Editing a minibinder against a bacterial DNA polymerase beta domain protein

The target is the DNA polymerase beta domain region of a bacterial protein, and the binder is a 76-residue minibinder.

Target sequence: MVKKIDSRVKNTIMEYISKLKKEINVIDVYLFGSYAKGNYHNDSDIDIAVISDQFKGDCIEDRLLLMRLRRDIDLRIEPHPFRPEDFTDEDPFVKEIKEYGIRIPF

Starting binder sequence: SLVAKYEAKVEAMKAILREMNVPDMAALRGIAATGSKKDKKLAKKLLPQMKVLFAQVLAVEDKRNHQEAKNRGEIQ

Predicted structure:
Amino acid sequence: MVKKIDSRVKNTIMEYISKLKKEINVIDVYLFGSYAKGNYHNDSDIDIAVISDQFKGDCIEDRLLLMRLRRDIDLRIEPHPFRPEDFTDEDPFVKEIKEYGIRIPF
Amino acid sequence: SLVAKYEAKVEAMKAILREMNVPDMAALRGIAATGSKKDKKLAKKLLPQMKVLFAQVLAVEDKRNHQEAKNRGEIQ
């Protein structure tokens, strides 16, 4: 099934990934939530899962880093950090991201 | 002080995770989706509070960075 992303949203995501790569090793990125499903409105969060082996498991600090990096790009971005070992189908939230989300090549 | 305000908000976020006996935000969201009726209701109440706390921590951080720039003479 081919999933489509509005080109402006995709450009924002690519700009964010470029900024992330300057700070951490980005392994994978998934768009999920309303923007991946196509049922978003102007105030909807752009939910982005970021997988990196450099996250240390303090989810507050990892998330704060990701939120700092969206400031100059798009405040709608809602980042969700994951270590690779935590990004597995055993987590129902991760399973939903993998099933209904869109993996973003970069 | 701005340092104390930052630390208090980070601690408030950690206290929420401890209250739910979860290690991170992903686990808290999992409870909101698949937990018991009581736990789902509580997690759905706490998740918006976490979002507010993250925004507040960043606001405190911005004030601190601005004050530090003033102290170094980089801005007025």

The site centers on a target helix bearing hydrophobic I60, L64 and M67 among charged E61, R63, R68 and R71. The target's P92 and F93 offer another nonpolar patch, and its loops carry acidic D45, D58 and D91. At the start, the binder's first helix touches both patches, while its second sets F54, V57 and L58 against the central target helix. All structures and outcomes described here are a model's predictions, unverified by experiment. Each round edits the best design so far, called the reference.

Round 1 makes L17→Q in the first helix, where leucine grazes target C59 and I60. The edit is predicted to destabilize the complex and is dropped. The model finds no reliable placement for the variant, perhaps because a polar amide suits this nonpolar spot poorly.

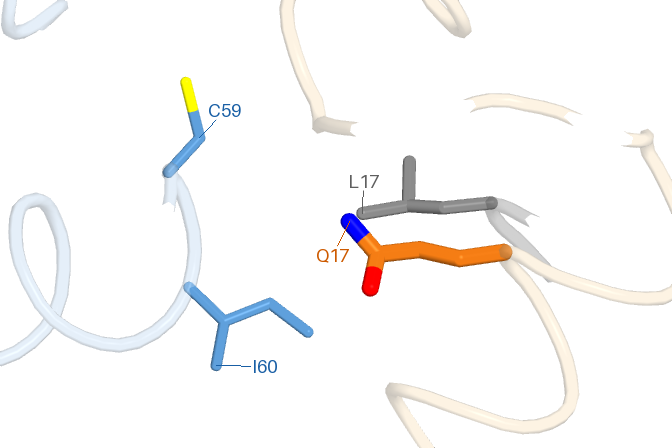
L17→Q beside target C59 and I60, with the old side chain gray, the new one orange and target residues blue. Dashes in these pictures mark polar contacts in a single prediction; a bond that most other predictions lack is treated as absent in the text.

Round 2 makes L47→K in the second helix, replacing a leucine with no lasting target contact. The model estimates that this boosts binding, and the variant becomes the reference. The lysine has no steady partner either, but binder R29 gains a salt bridge to target D91 and stops packing on H80, among other changes. The benefit may be indirect.

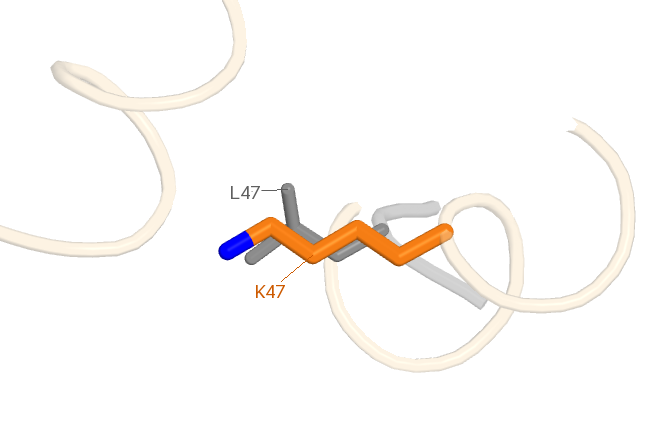
L47→K, with no target residue near enough to draw.

Round 3 makes I16→K/I31→V, at first-helix positions that do not engage the target. For predicted binding the pair is beneficial, and both edits are carried forward. Neither new residue makes steady contact, but the binder shifts: its K14 meets target E61, and its R18 pairs with target D58 and lies against I60. These contacts may explain the gain, though neither edit can be credited alone.

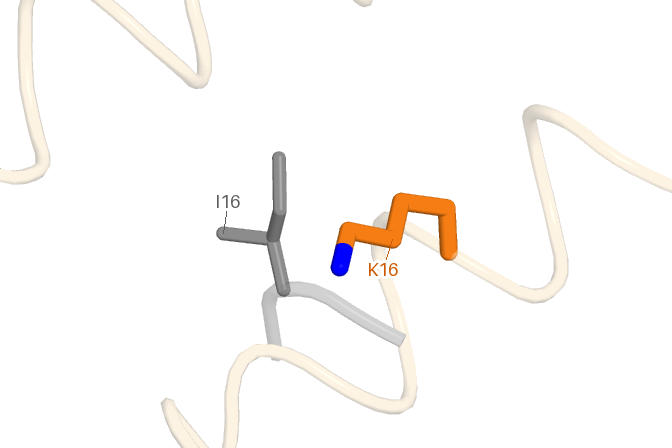
I16→K, with the old binder laid onto the new pose and no target residue in drawing range.

Round 4 makes K14→A, removing a first-helix lysine that rests against target E61 and forms a salt bridge with it. Once this edit is made, the binder is expected to grip far more loosely than the reference. No dependable pose emerges; alanine probably lacks the reach and charge needed here.

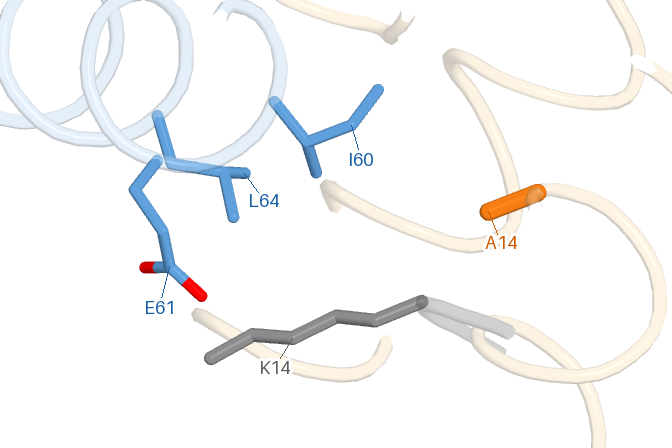
K14→A, laid onto the earlier design's pose, with target I60, E61 and L64.

Round 5 makes R18→L one turn along, where arginine bridges target D58 and E61 and leans on I60. The computed effect is strongly unfavorable for binding. The model cannot place this variant with confidence. Leucine offers nonpolar surface but cannot pair with either acid, a likely cause.

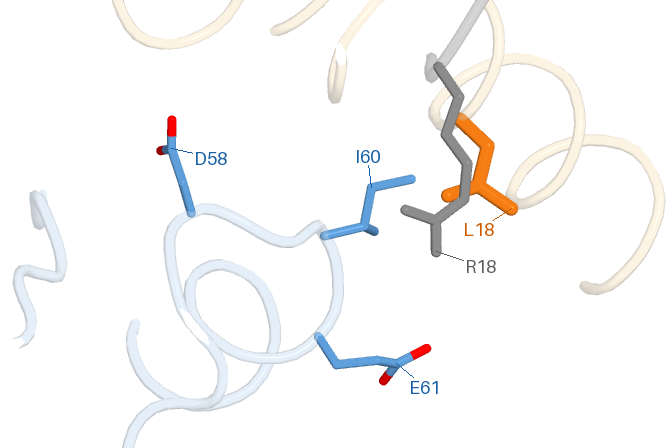
R18→L with target D58, I60 and E61.

Round 6 makes R29→D in the first helix. The arginine touches target H80 and F93, hydrogen-bonds to H80 and sits near the like charge of target R63. The aspartate form is predicted to grip less tightly, so the reference stands. It keeps those contacts and forms a salt bridge with R63. Elsewhere, binder K51 gains a bridge to target E78, while binder K47 loses one it has by now formed with target D45. Relieving a local repulsion apparently need not help the whole interface.

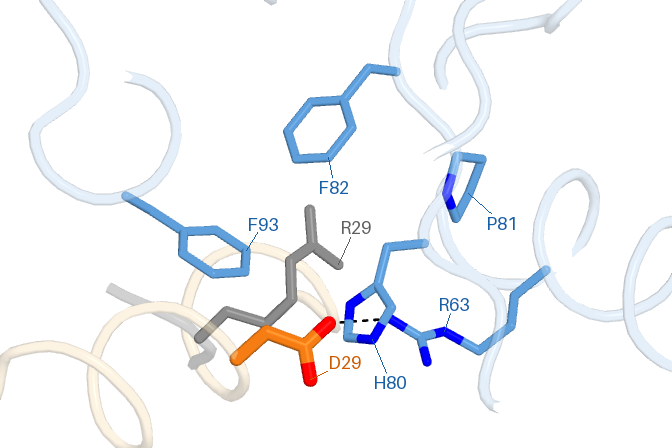
R29→D with target R63, H80, P81, F82 and F93.

Round 7 makes M20→L, replacing a first-helix methionine with no regular target contact. The modelled outcome is a much more stable complex, and this becomes the reference. Leucine also stays off the target, but binder N21 now meets target I60, and binder M25 and L28 replace R29 against target F93. The edit may adjust how the helix sits, giving the aromatic ring more hydrophobic neighbors.

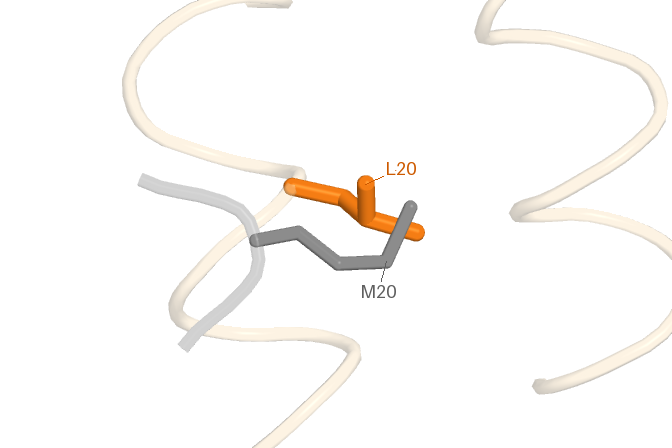
M20→L, with no target residue close enough to show.

Round 8 makes R18→V, replacing the arginine that spans target D58, I60 and E61. The model estimates that this greatly diminishes binding. Valine only brushes I60, the pose moves, and the new contacts of binder N21 and M25 disappear. As with leucine, the missing salt bridges are a likely cause.

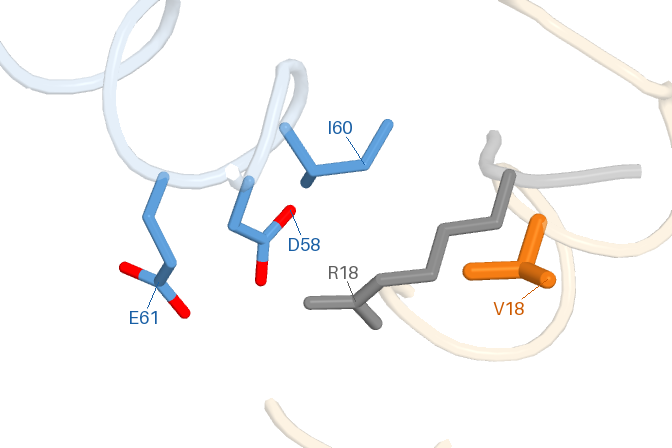
R18→V with target D58, I60 and E61.

Round 9 makes V31→I/K41→I, restoring a first-helix isoleucine and adding another in the second helix. Neither old residue has a steady target partner. As far as predicted binding goes, the pair is highly detrimental. The isoleucines have no partners either, while binder M25 and R29 lose packing on target F93 and D91, respectively. The contacts do not reveal why, or which edit is responsible.

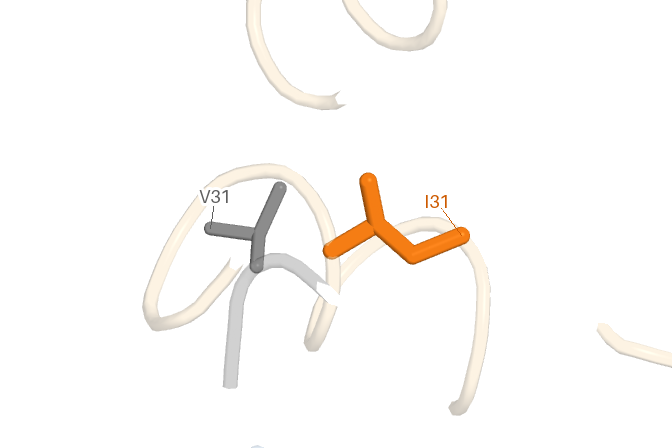
V31→I, with the old binder laid onto the new pose and no target residue near enough to draw.

Round 10 makes D62→Y in the second helix, where aspartate forms a salt bridge with target R71. With this edit, the binder is expected to hold far more loosely than the reference. Tyrosine hardly reaches R71, suggesting that a large neutral ring cannot substitute for the charge pair.

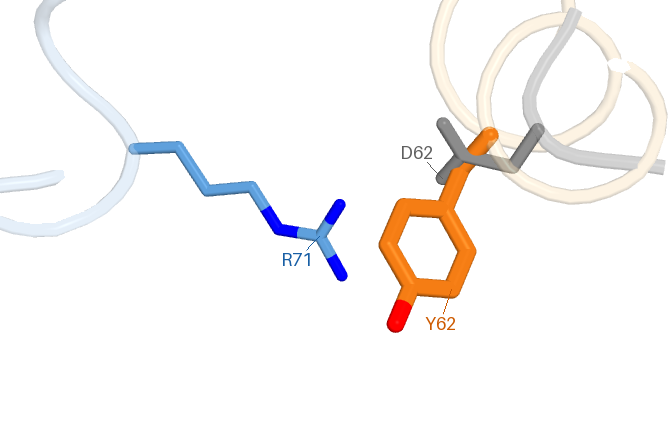
D62→Y with target R71.

Round 11 makes K14→R. The lysine now lies across target I60, E61 and L64 and pairs with E61. The predicted effect on binding is very unfavorable. Arginine keeps I60 but pairs with target D58 instead, the pose shifts, and binder R18 loses both D58 and I60. Charge alone seems insufficient here: the longer side chain may compete with its neighbor for an acid.

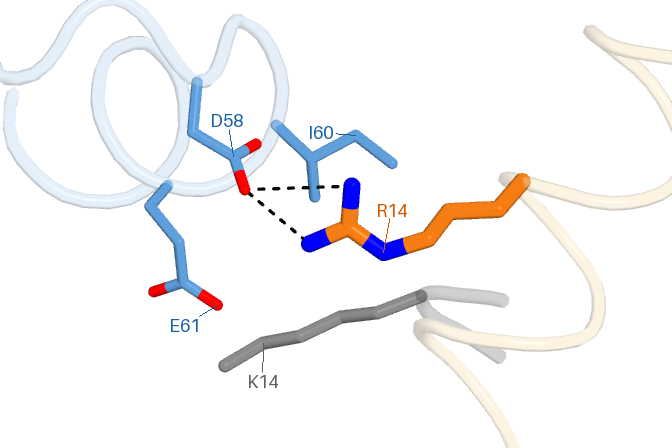
K14→R with target D58, I60 and E61, the old binder laid onto the new pose.

Round 12 makes R18→E/R29→N. Binder R18 engages target D58, I60 and E61, while binder R29 now bridges to target D91 and rests on P92. The edited form grips far less tightly in the model. Glutamate retains only I60, and asparagine skims target F93. Both positions lose their salt bridges, and an acid now sits among acids, though the two edits' shares of the loss cannot be separated.

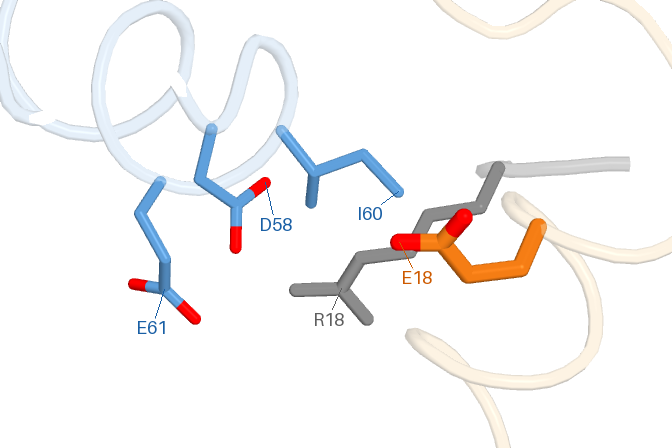
R18→E with target D58, I60 and E61.

Round 13 makes F54→D/L58→F in the second helix. Binder F54 nestles among target I60, R63, L64 and M67, and binder L58 touches target L64. The pair is predicted to destabilize the complex severely. In a shifted pose, aspartate touches target M67 and pairs with R70 and R71, while the new phenylalanine lies on R71. The added salt bridges probably cannot repay the lost hydrophobic packing, but neither edit is tested alone.

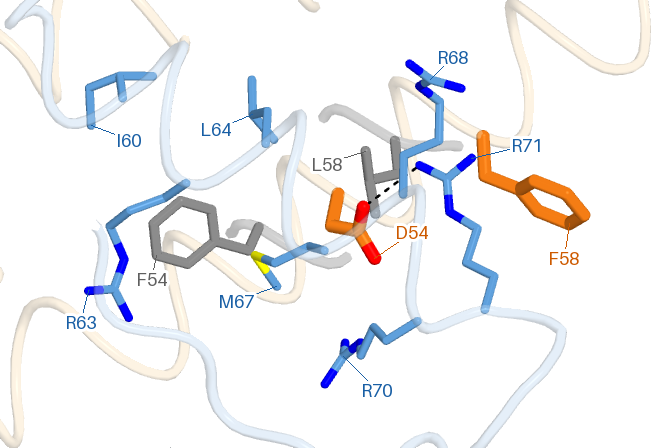
F54→D/L58→F with target I60, R63, L64, M67, R68, R70 and R71.

Round 14 makes D24→L, at a first-helix aspartate that currently has no steady target contact. The model estimates that binding is about unchanged, and the reference is kept. Leucine likewise finds no partner, which fits the result, although binder K47 loses its bridge to target D45.

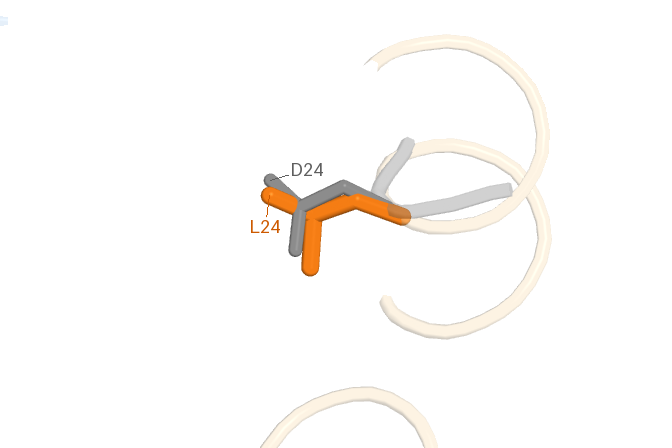
D24→L, with no target residue in drawing range.

Round 15 makes V10→M/K16→I, replacing two first-helix residues without lasting target contacts. For computed binding, the pair is very detrimental. Methionine reaches target I60 and L64 and isoleucine stays clear, but the pose moves and binder K14 loses its salt bridge to target E61. That loss may outweigh the added packing; either edit could be behind it.

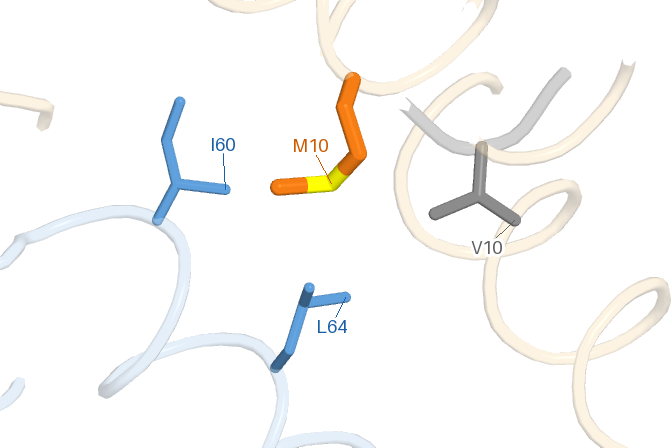
V10→M with target I60 and L64, the old binder laid onto the new pose.

Round 16 makes K47→Y, replacing the lysine paired with target D45. Once it is made, the predicted grip is much looser than the reference's. Tyrosine only grazes target D45, E78 and H80, and the binder shifts, loosening first-helix contacts with target I60 and L64. Since round 14 loses the same bridge at no clear cost, the ring and the altered pose may matter more than the missing charge.

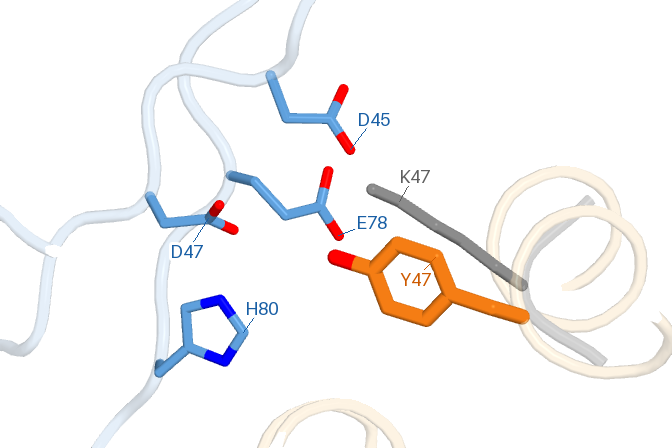
K47→Y with target D45, D47, E78 and H80.

Round 17 makes K51→L, replacing the other second-helix lysine paired with target D45. The modelled effect is strongly unfavorable for binding, and the edit is discarded. No trustworthy pose results, plausibly because leucine offers nothing to an acidic loop.

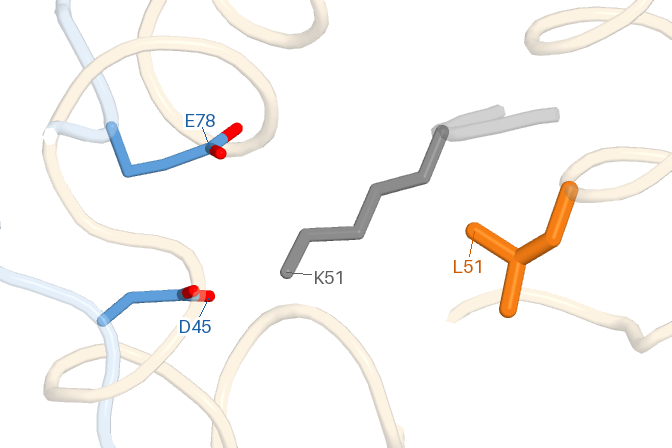
K51→L, laid onto the earlier design's pose, with target D45 and E78.

The best design overall comes from round 7 and carries I16→K/M20→L/I31→V/L47→K. It is predicted to bind far better than the start, with a confidently modelled interface.

Final binder sequence: SLVAKYEAKVEAMKAKLRELNVPDMAALRGVAATGSKKDKKLAKKLKPQMKVLFAQVLAVEDKRNHQEAKNRGEIQ

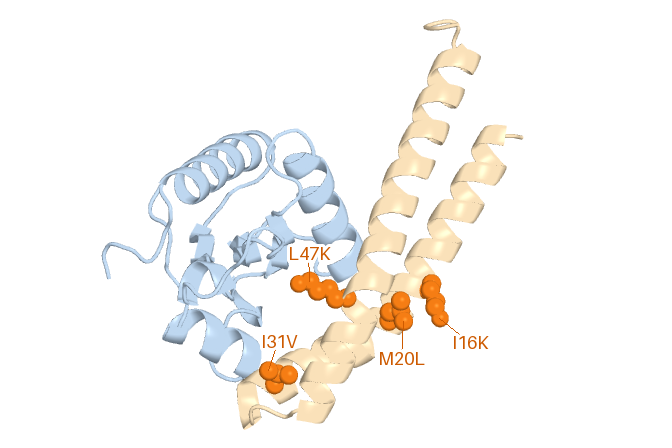
The whole final complex, with the target pale blue, the binder pale orange and side chains that differ from the start as orange spheres.

The predictions favor a binder that covers the target's hydrophobic patches and matches the charges around them. Nonpolar binder L17, F54, V57 and L58 cover target I60, L64 and M67, while binder M25 and L28 meet target F93. On the first helix, the favored design has lysine at 14 for target E61, arginine at 18 for target D58 and E61, and arginine at 29 for target D91. On the second, it has lysines at 47 and 51 for target D45 and aspartate at 62 for target R71. Binder E61 pairs with target R68 but is untested.

Positions off the interface matter too: the model prefers leucine at binder position 20, and K16 together with V31. It disfavors replacing the salt-bridging residues with hydrophobic or oppositely charged ones, putting a polar glutamine at 17, making the paired change that uncovers the patch beneath F54 and L58, and even exchanging lysine for arginine at 14.